# An antibody Fv at the helices and loops of a DUF1904 protein

The starting design was an antibody Fv set against helices and adjoining loops of its target, a DUF1904 family protein from Bacillota.

Starting design: VH: QVQLVQSGAEVKKPGASVKVSCKASGYTNGVNIIEWVRQAPRQGLEWMGEIDANIDWLRLNQKFKDRVTMTRDTSTSTVYMELSSLRSEDTAVYYCARNEIKQTLLYWGQGTLVTVSS VL: DIVMTQTPLSLSVTPGQPASISCRSSQSLLHSRGRSLLYWYLHKPGQPPQLLIYEGSTRASGVPDRFSGSGSGTDFTLKISRVEAEDVGVYYCMQDSELPYTFGGGTKVEIK

Target: MPQLIFKGVKREDTIELSSKLPEKLSEMTGTPIDYFTIERPMTEYFSNGKEFEMYPLIEVIQFDRGLSLEKKMAELIQTEVKNLGYSECEVYFTHVSEDDYYE

Predicted structure:
Amino acid sequence: MPQLIFKGVKREDTIELSSKLPEKLSEMTGTPIDYFTIERPMTEYFSNGKEFEMYPLIEVIQFDRGLSLEKKMAELIQTEVKNLGYSECEVYFTHVSEDDYYE
Amino acid sequence: QVQLVQSGAEVKKPGASVKVSCKASGYTNGVNIIEWVRQAPRQGLEWMGEIDANIDWLRLNQKFKDRVTMTRDTSTSTVYMELSSLRSEDTAVYYCARNEIKQTLLYWGQGTLVTVSS
Amino acid sequence: DIVMTQTPLSLSVTPGQPASISCRSSQSLLHSRGRSLLYWYLHKPGQPPQLLIYEGSTRASGVPDRFSGSGSGTDFTLKISRVEAEDVGVYYCMQDSELPYTFGGGTKVEIK
């Protein structure tokens, strides 16, 4: 576990990210690559009474890795997403407590 | 056990360049970004930048105004810090270091003394 | 850049007596979960710096319990309950809340 949730990213682009981004994050963090999962939710967005095309908004679900490392992870994710032609990419972290995680 | 082994001491003239190496060995589950920190005589510690040995990741302290270059050799897990246009104020011990989760600058190399004198 | 200010610049301590070192940051280092991105290092002569305290108050592995960190936000203190000869060196605070990482100016601790 880290679980990466790609909101506002096209299916084809998520497939491409899944081939490279886990390897880079695994290298940066020292986390085994098979701990990473990629998810793309099928979500509709709305604003001001109309359908809204969502910018990339990436959620990372993991144990708390500290602010400094997580900031670097976010920058790496943002760079890789923008390299696919997206003008924006925002990242946030959702922490799971080890006490709440059952293996 | 994580070990960081640096290249040996150097004496340089003003205006020259110096290239310090840092080889990581014995690591398994640590953060793989290598940090560079220096300390001049009678001065505090100063962060210079960071680089990953295996991916395209590089962040530099703007204070050095493009005098610092960091490179890597992925085949040997070695990173390099090069400081150009050396001045006497660059005389310092140069350290490479690594982080662990939450424990920033936990593992340090032995240090490399660079002396800049005419 | 976040400016880290340490006081005092030096301490001369009788062996067995307590010592206290202050560090102040120019902006808050507090993380949303009540932890601060503040670290304490000891730089002994002839050795690389050694991590003593991380996240404001947590001792690094192998660090004696006579060392303790306290404080939050912008004001932090490192305490040594009983100074020993091996504690001589320069103590630095450091922040990694944002780049560049910045260190305090150091506090030299000597034995009287």

Every structure and binding outcome described here came from computation rather than experiment. Binder residues carry H: or L: for the heavy or light chain, and target residues have no prefix. Numbering is sequential along each chain, not by an antibody scheme.

CDR-H1 and CDR-H2 covered E27 and M28, with H:W57 lying against M28, K72, E75 and L76. H:E35 and H:E50 formed salt bridges with K72, and H:R59 paired with E75. CDR-H3 met the target loop at D64 and R65, while the light chain reached D64, L67, S68, K72 and H95. Each variant was built on, and compared with, the best design so far, called the template.

## The loop from D64 and its neighbours

The first change, H:I101D, made the modelled interaction stronger. The isoleucine in CDR-H3 had rested against R65 without answering its charge. Aspartate kept that contact and added a salt bridge, the likely source of the gain. Elsewhere, L:Y101 picked up a hydrogen bond to S68. This variant became the template.

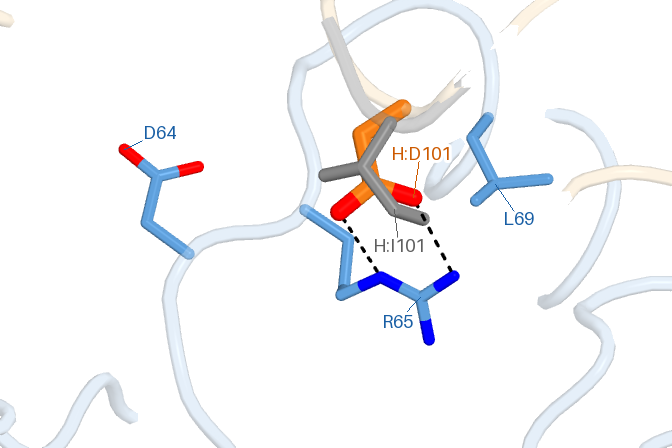
H:I101D beside D64, R65 and L69, with the old side chain gray, the new one orange and target residues blue. Throughout, dashed lines are the polar contacts of just the one model drawn; the text follows the consensus of the predictions, so the two can differ.

With H:K102Y, the modelled interaction got weaker, so the lysine stayed. Both side chains lay along D64, R65 and G66, but tyrosine traded the salt bridge with D64 for a hydrogen bond to its backbone. The bond from L:Y101 to S68 also disappeared. In this template, the new bond apparently did not cover those losses.

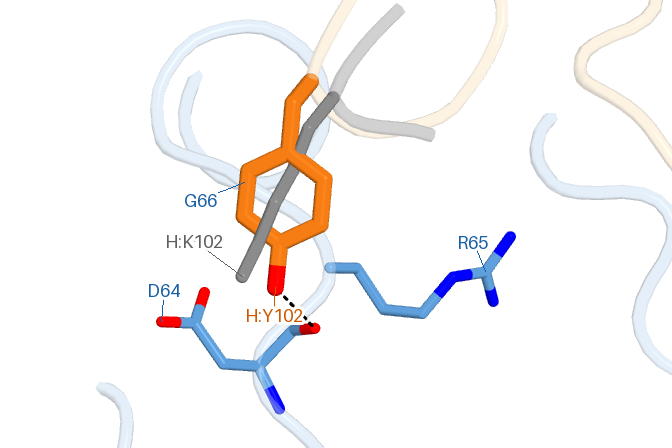
H:K102Y beside D64, R65 and G66.

Pairing L:R35H with L:D96Q weakened the modelled interaction, and neither was kept. Histidine gave up the arginine's salt bridge with D64 and only grazed L67. Glutamine still hydrogen-bonded to S68 but no longer packed against it, and L:Y101 lost its bonds to S68 and K72. New salt bridges from L:R33 to D64 and E70 did not make up the difference. Either change could have been responsible.

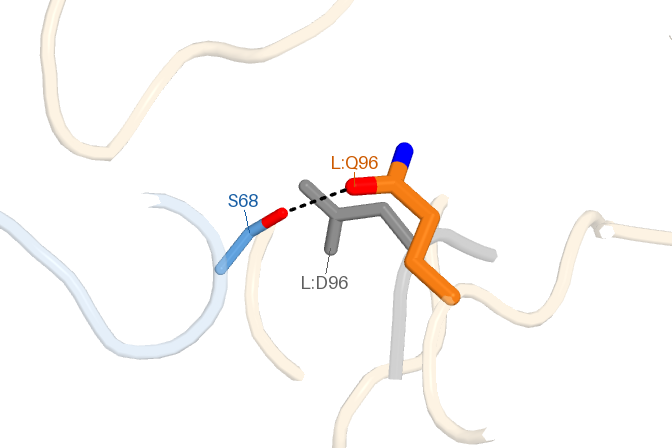
L:D96Q beside S68.

## The heavy chain at E27, M28 and K72

A variant combining H:D52N with the reversion H:D101I gave a weaker modelled interaction and was set aside. Asparagine removed a negative charge close to E27 and hydrogen-bonded to that residue's backbone, which looked favorable. However, isoleucine forfeited the salt bridge with R65, and H:I33 came away from M28. Those losses may have outweighed any benefit, although asparagine was never tested alone.

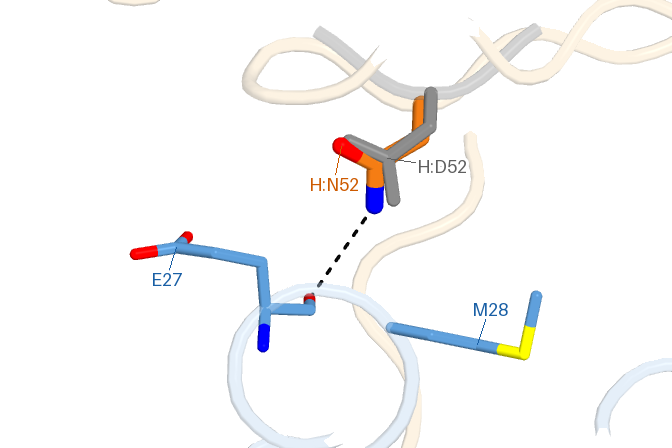
H:D52N beside E27 and M28.

When H:N32G, H:D52P and H:Q103E came together, the modelled interaction became far weaker. H:N32 had engaged both E27 and M28, whereas glycine made only a backbone hydrogen bond with E27. Proline lost the aspartate's contact with E27, and H:103 had no lasting contact either way. The binder shifted, drawing H:I55 off E27 and M28, and H:V31 off L69. Glycine loosens a backbone and proline constrains it, so altered loop shapes were a plausible cause. The template stood.

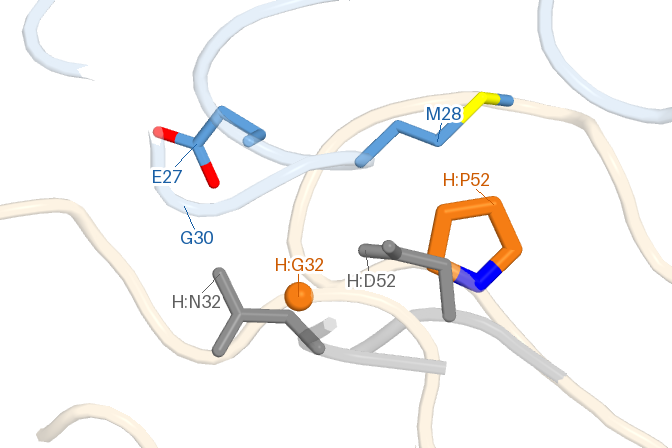
H:N32G and H:D52P near E27, M28 and G30.

H:E35L alone left the modelled interaction much weaker and was discarded. Glutamate had formed a salt bridge with K72, but leucine found no steady partner, and L:Y101 lost its hydrogen bonds to K72 and S68. Extra light-chain contacts with L67 did not compensate. A lysine enclosed by an interface gives up water and needs polar partners in return, which probably explains why a hydrocarbon side chain served so poorly.

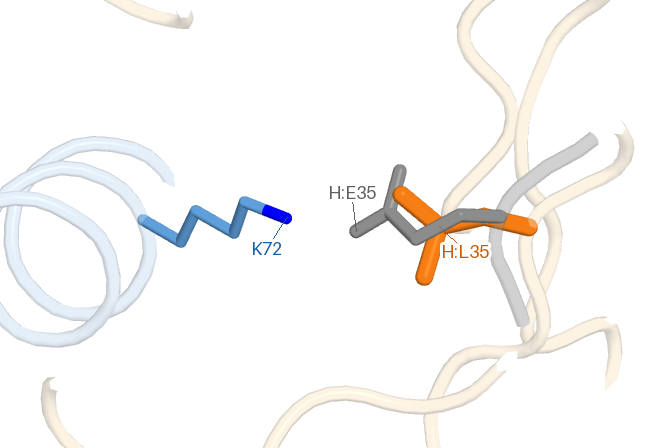
H:E35L beside K72.

## CDR-L1 near L67 and H95

L:R33H with L:R35K left the modelled interaction about the same, and the template was retained. Histidine only brushed H95, to which the arginine had hydrogen-bonded, and lysine did not maintain the salt bridge with D64. These contacts seemed to contribute little, as often happens when long, flexible side chains can interact with water instead.

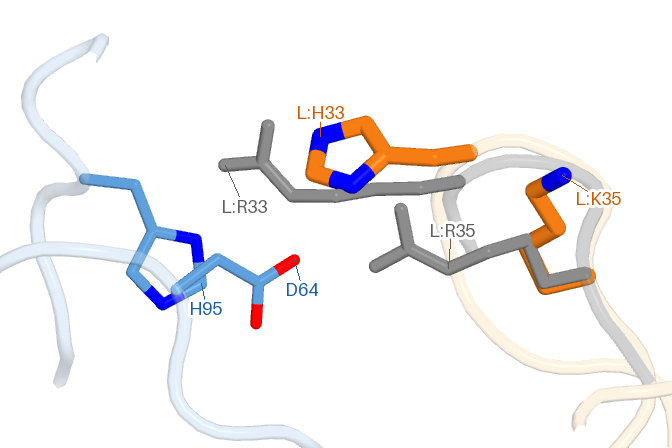
L:R33H and L:R35K near D64 and H95.

L:L37D made no appreciable difference to the modelled interaction and was not adopted. Aspartate lay against L67 as leucine had. Meanwhile, L:R33 gained salt bridges with D64 and E70, and H:K102 lost its packing against R65. A charged group is ordinarily a poor neighbour for leucine, so either the original contact was modest or gains and losses cancelled.

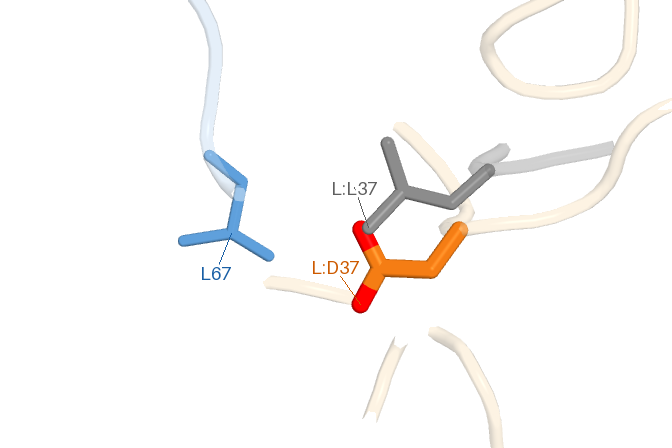
L:L37D beside L67.

## CDR-H2 facing E27

The combination of H:G30R, H:D52F and H:I55V greatly weakened the modelled interaction and was dropped. In the template, the glycine skimmed T29 and G30, the aspartate sat against E27, and the isoleucine covered K24, E27 and M28. The variant could not be placed reliably on the target, so its contacts were unknown. Crowding by the larger side chains was possible, but no single change could be blamed.

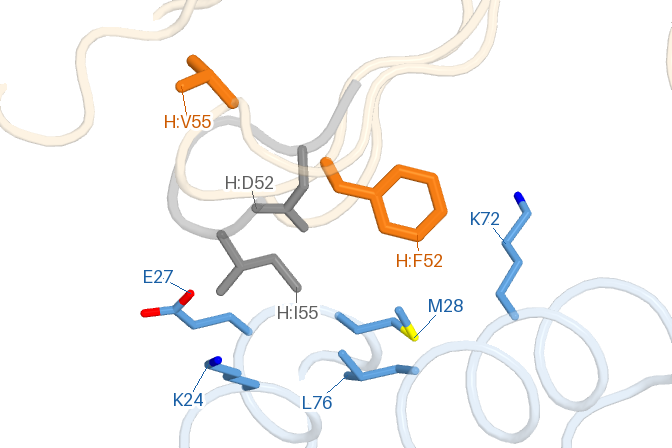
H:D52F and H:I55V with K24, E27, M28, K72 and L76.

After H:D52K, the modelled interaction was far weaker, and aspartate remained. Reversing the charge might have turned repulsion from E27 into attraction, yet no dependable binding arrangement emerged. Lysine may have been too long for this site, or may have brought positive charge too near K72. Choosing a residue by the charge of just one neighbour would have misled here.

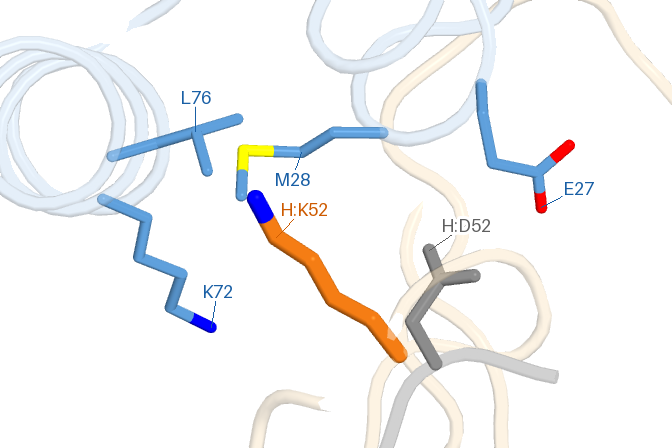
The H:D52K variant laid onto the template's pose, with E27, M28, K72 and L76.

## The helix from L67 to K72

H:N99D, L:R33D and L:L37F together strengthened the modelled interaction, and all three entered the template. Where asparagine had scarcely reached K72, H:D99 formed a salt bridge, joining H:E35 and H:E50 around that lysine. L:F37 extended the leucine's contact with L67 to K71, whose long hydrocarbon stem suits an aromatic ring. L:D33 gave up the hydrogen bond to H95 and only grazed L67.

Elsewhere, H:R72 paired with E27 and H:T104 bonded to S68, while L:Y101 lost its hydrogen bonds to S68 and K72. The added acid and the ring were both plausible contributors, but this variant could not separate them.

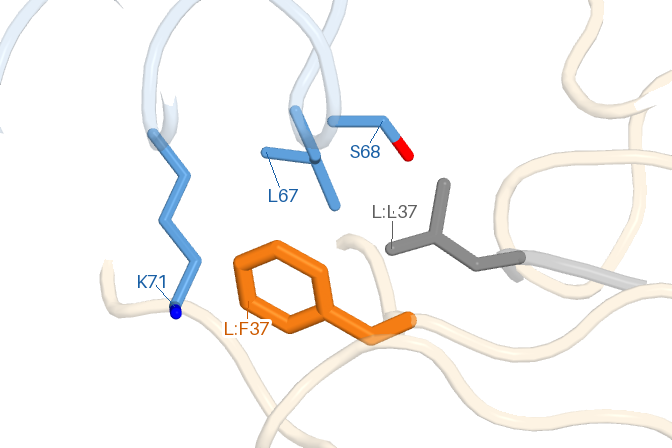
L:L37F beside L67, S68 and K71.

The modelled interaction got weaker with L:E55D, so glutamate was kept. In the current template, this CDR-L2 residue lay against L67 and hydrogen-bonded to its backbone. Aspartate, with the same charge but one methylene fewer, hardly reached L67, and H:K102 also lost its salt bridge with D64. Side-chain length appeared to be what mattered.

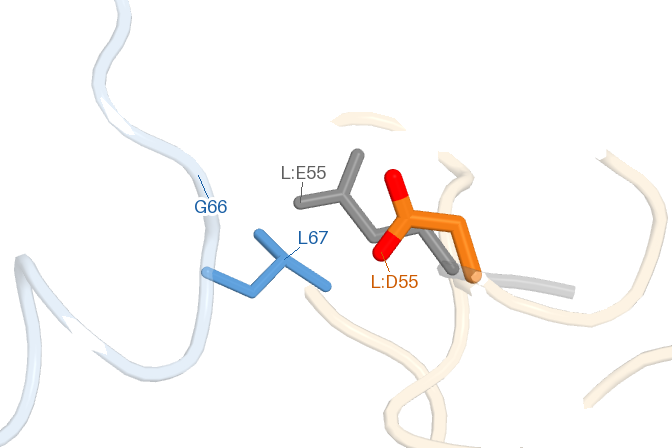
L:E55D beside G66 and L67.

The reversion L:F37L produced a weaker modelled interaction. Phenylalanine had spanned L67 and K71, whereas leucine held no steady contact and the binder settled in a different pose. This isolated the ring's value in the new template, where it stayed, and suggested that its broad surface helped seat the light chain.

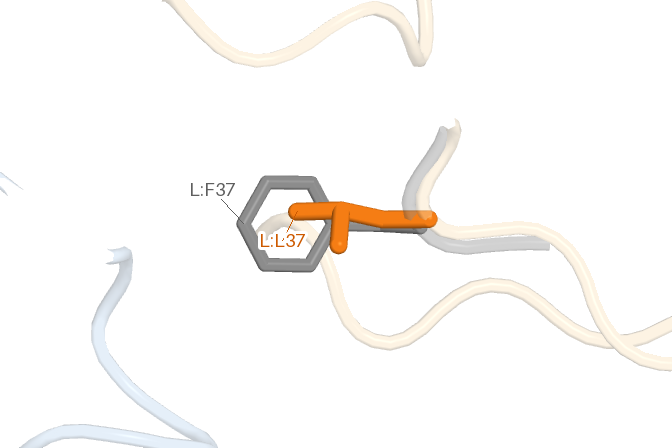
L:F37L with the old binder laid onto the new pose and no target residue near enough to draw.

## CDR-H3 and CDR-H2 across the site

H:K102Y, tried on this template, left the modelled interaction essentially unchanged and was not taken up. Tyrosine again lay along D64, R65 and G66 and exchanged the salt bridge for a hydrogen bond to the D64 backbone. This time its own backbone also bonded to that of R65, while H:W57 lost contact with E75 and L:S97 lost its bond to K71. The extra backbone bond may explain why a previously costly change was now neutral.

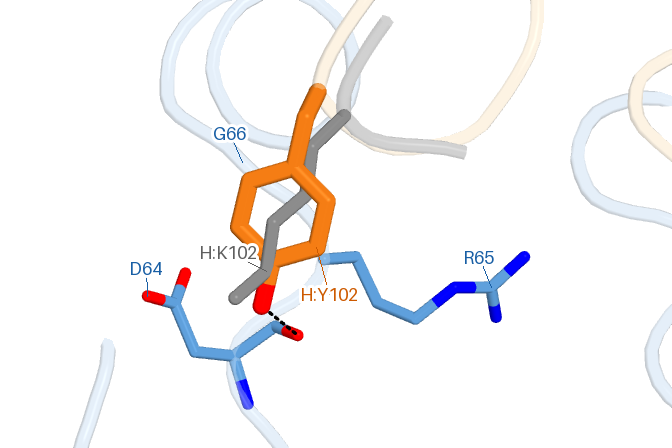
H:K102Y along D64, R65 and G66.

Combining H:D52V with H:K102Y made the modelled interaction stronger, and both were carried forward. Tyrosine made the same contacts as in the preceding variant. Valine removed the negative charge beside E27 and packed against M28, a good match for a small hydrophobic side chain. H:D56 gained a salt bridge with K24, though it also came near the like-charged E80. H:I55 left M28, and E27 lost its packing with H:N32 and its salt bridge with H:R72.

Because tyrosine alone had been neutral, the comparison pointed to valine as the source of the gain, at least alongside H:Y102. Its compact shape may have fitted where lysine had not.

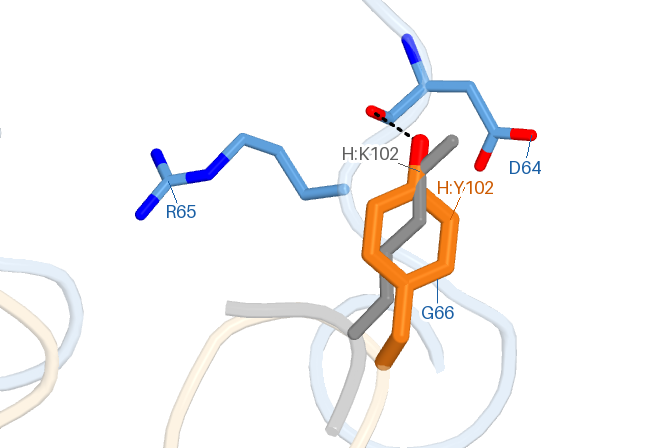
H:K102Y, made together with H:D52V, beside D64, R65 and G66.

With H:W57E, the modelled interaction weakened sharply, and tryptophan stayed. Its large ring had stretched from M28 to K72, E75 and L76. No trustworthy pose was found for the glutamate variant. It probably left that largely hydrophobic surface uncovered while putting an acid near E75. Being close to K72 was evidently not enough to make a position suit a negative charge.

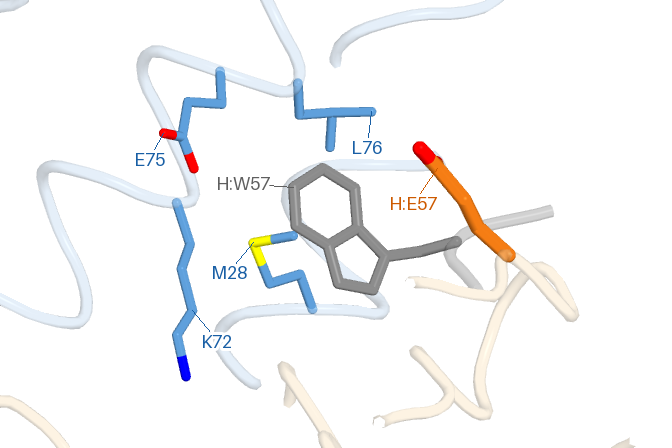
The H:W57E variant laid onto the template's pose, with M28, K72, E75 and L76.

## The edges near L67 and E27

L:S36R neither strengthened nor weakened the modelled interaction noticeably, so serine was retained. Both residues only skimmed L67, and the sole loss was the backbone hydrogen bond between L:S97 and K71. The longer, charged side chain found no new partner on the target.

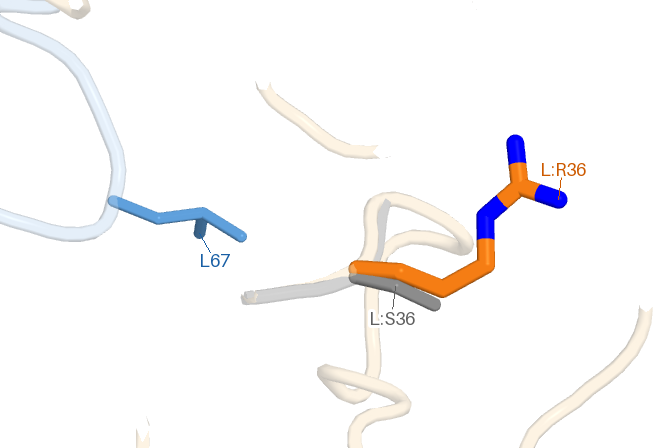
L:S36R near L67.

Under H:N54K, the modelled interaction held about level, and the template kept asparagine. Lysine still lay against E27 but lost the hydrogen bond and formed no salt bridge. General attraction between the opposite charges may have offset the missing bond, though the contacts did not establish this.

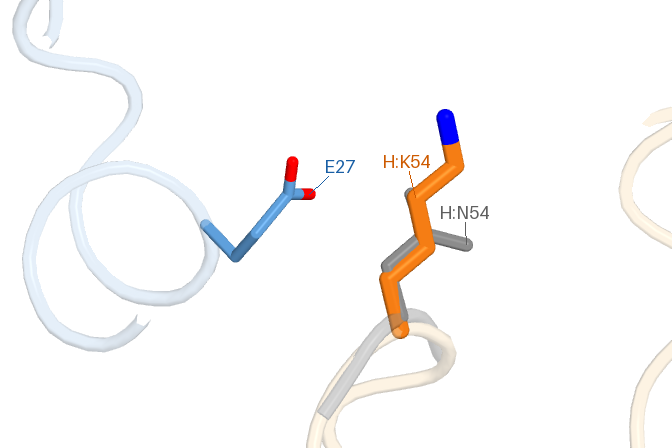
H:N54K beside E27.

## The interface as a whole

The best design overall was the template established by H:D52V and H:K102Y, which also carried H:N99D, H:I101D, L:R33D and L:L37F. Its modelled interaction was far stronger than that of the starting design, and its interface was predicted with confidence.

Final design: VH: QVQLVQSGAEVKKPGASVKVSCKASGYTNGVNIIEWVRQAPRQGLEWMGEIVANIDWLRLNQKFKDRVTMTRDTSTSTVYMELSSLRSEDTAVYYCARDEDYQTLLYWGQGTLVTVSS VL: DIVMTQTPLSLSVTPGQPASISCRSSQSLLHSDGRSFLYWYLHKPGQPPQLLIYEGSTRASGVPDRFSGSGSGTDFTLKISRVEAEDVGVYYCMQDSELPYTFGGGTKVEIK

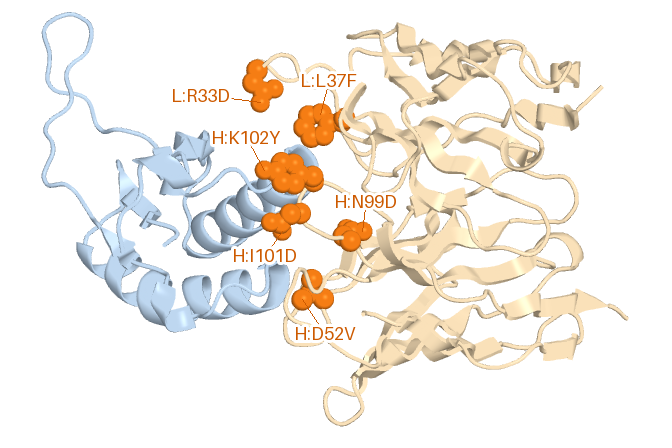
The whole final complex, with the target pale blue, the binder pale orange and side chains that differ from the start as orange spheres.

The predictions favored acidic side chains facing the target's K72 and R65. H:E35, H:E50 and H:D99 surrounded K72, with direct evidence for H:E35 alone, and H:D101 paired with R65. Beside M28 they favored hydrophobic residues: a large aromatic at H:57 and a compact valine at H:52. On the light chain, they preferred phenylalanine at L:37 across L67 and K71, and a glutamate at L:55 long enough to reach the L67 backbone.

Tyrosine or lysine could serve at H:102, depending on the surrounding design, and there was some latitude at L:33, L:35, L:36 and H:54. The changes to avoid, by these predictions, were replacing the acid at H:35 with a hydrophobe, exchanging H:W57 for an acid, putting lysine at H:52, and shortening L:E55 or L:F37. Combinations that brought glycine, proline or extra bulk into the heavy-chain loops near E27 and M28 were also strongly disfavored.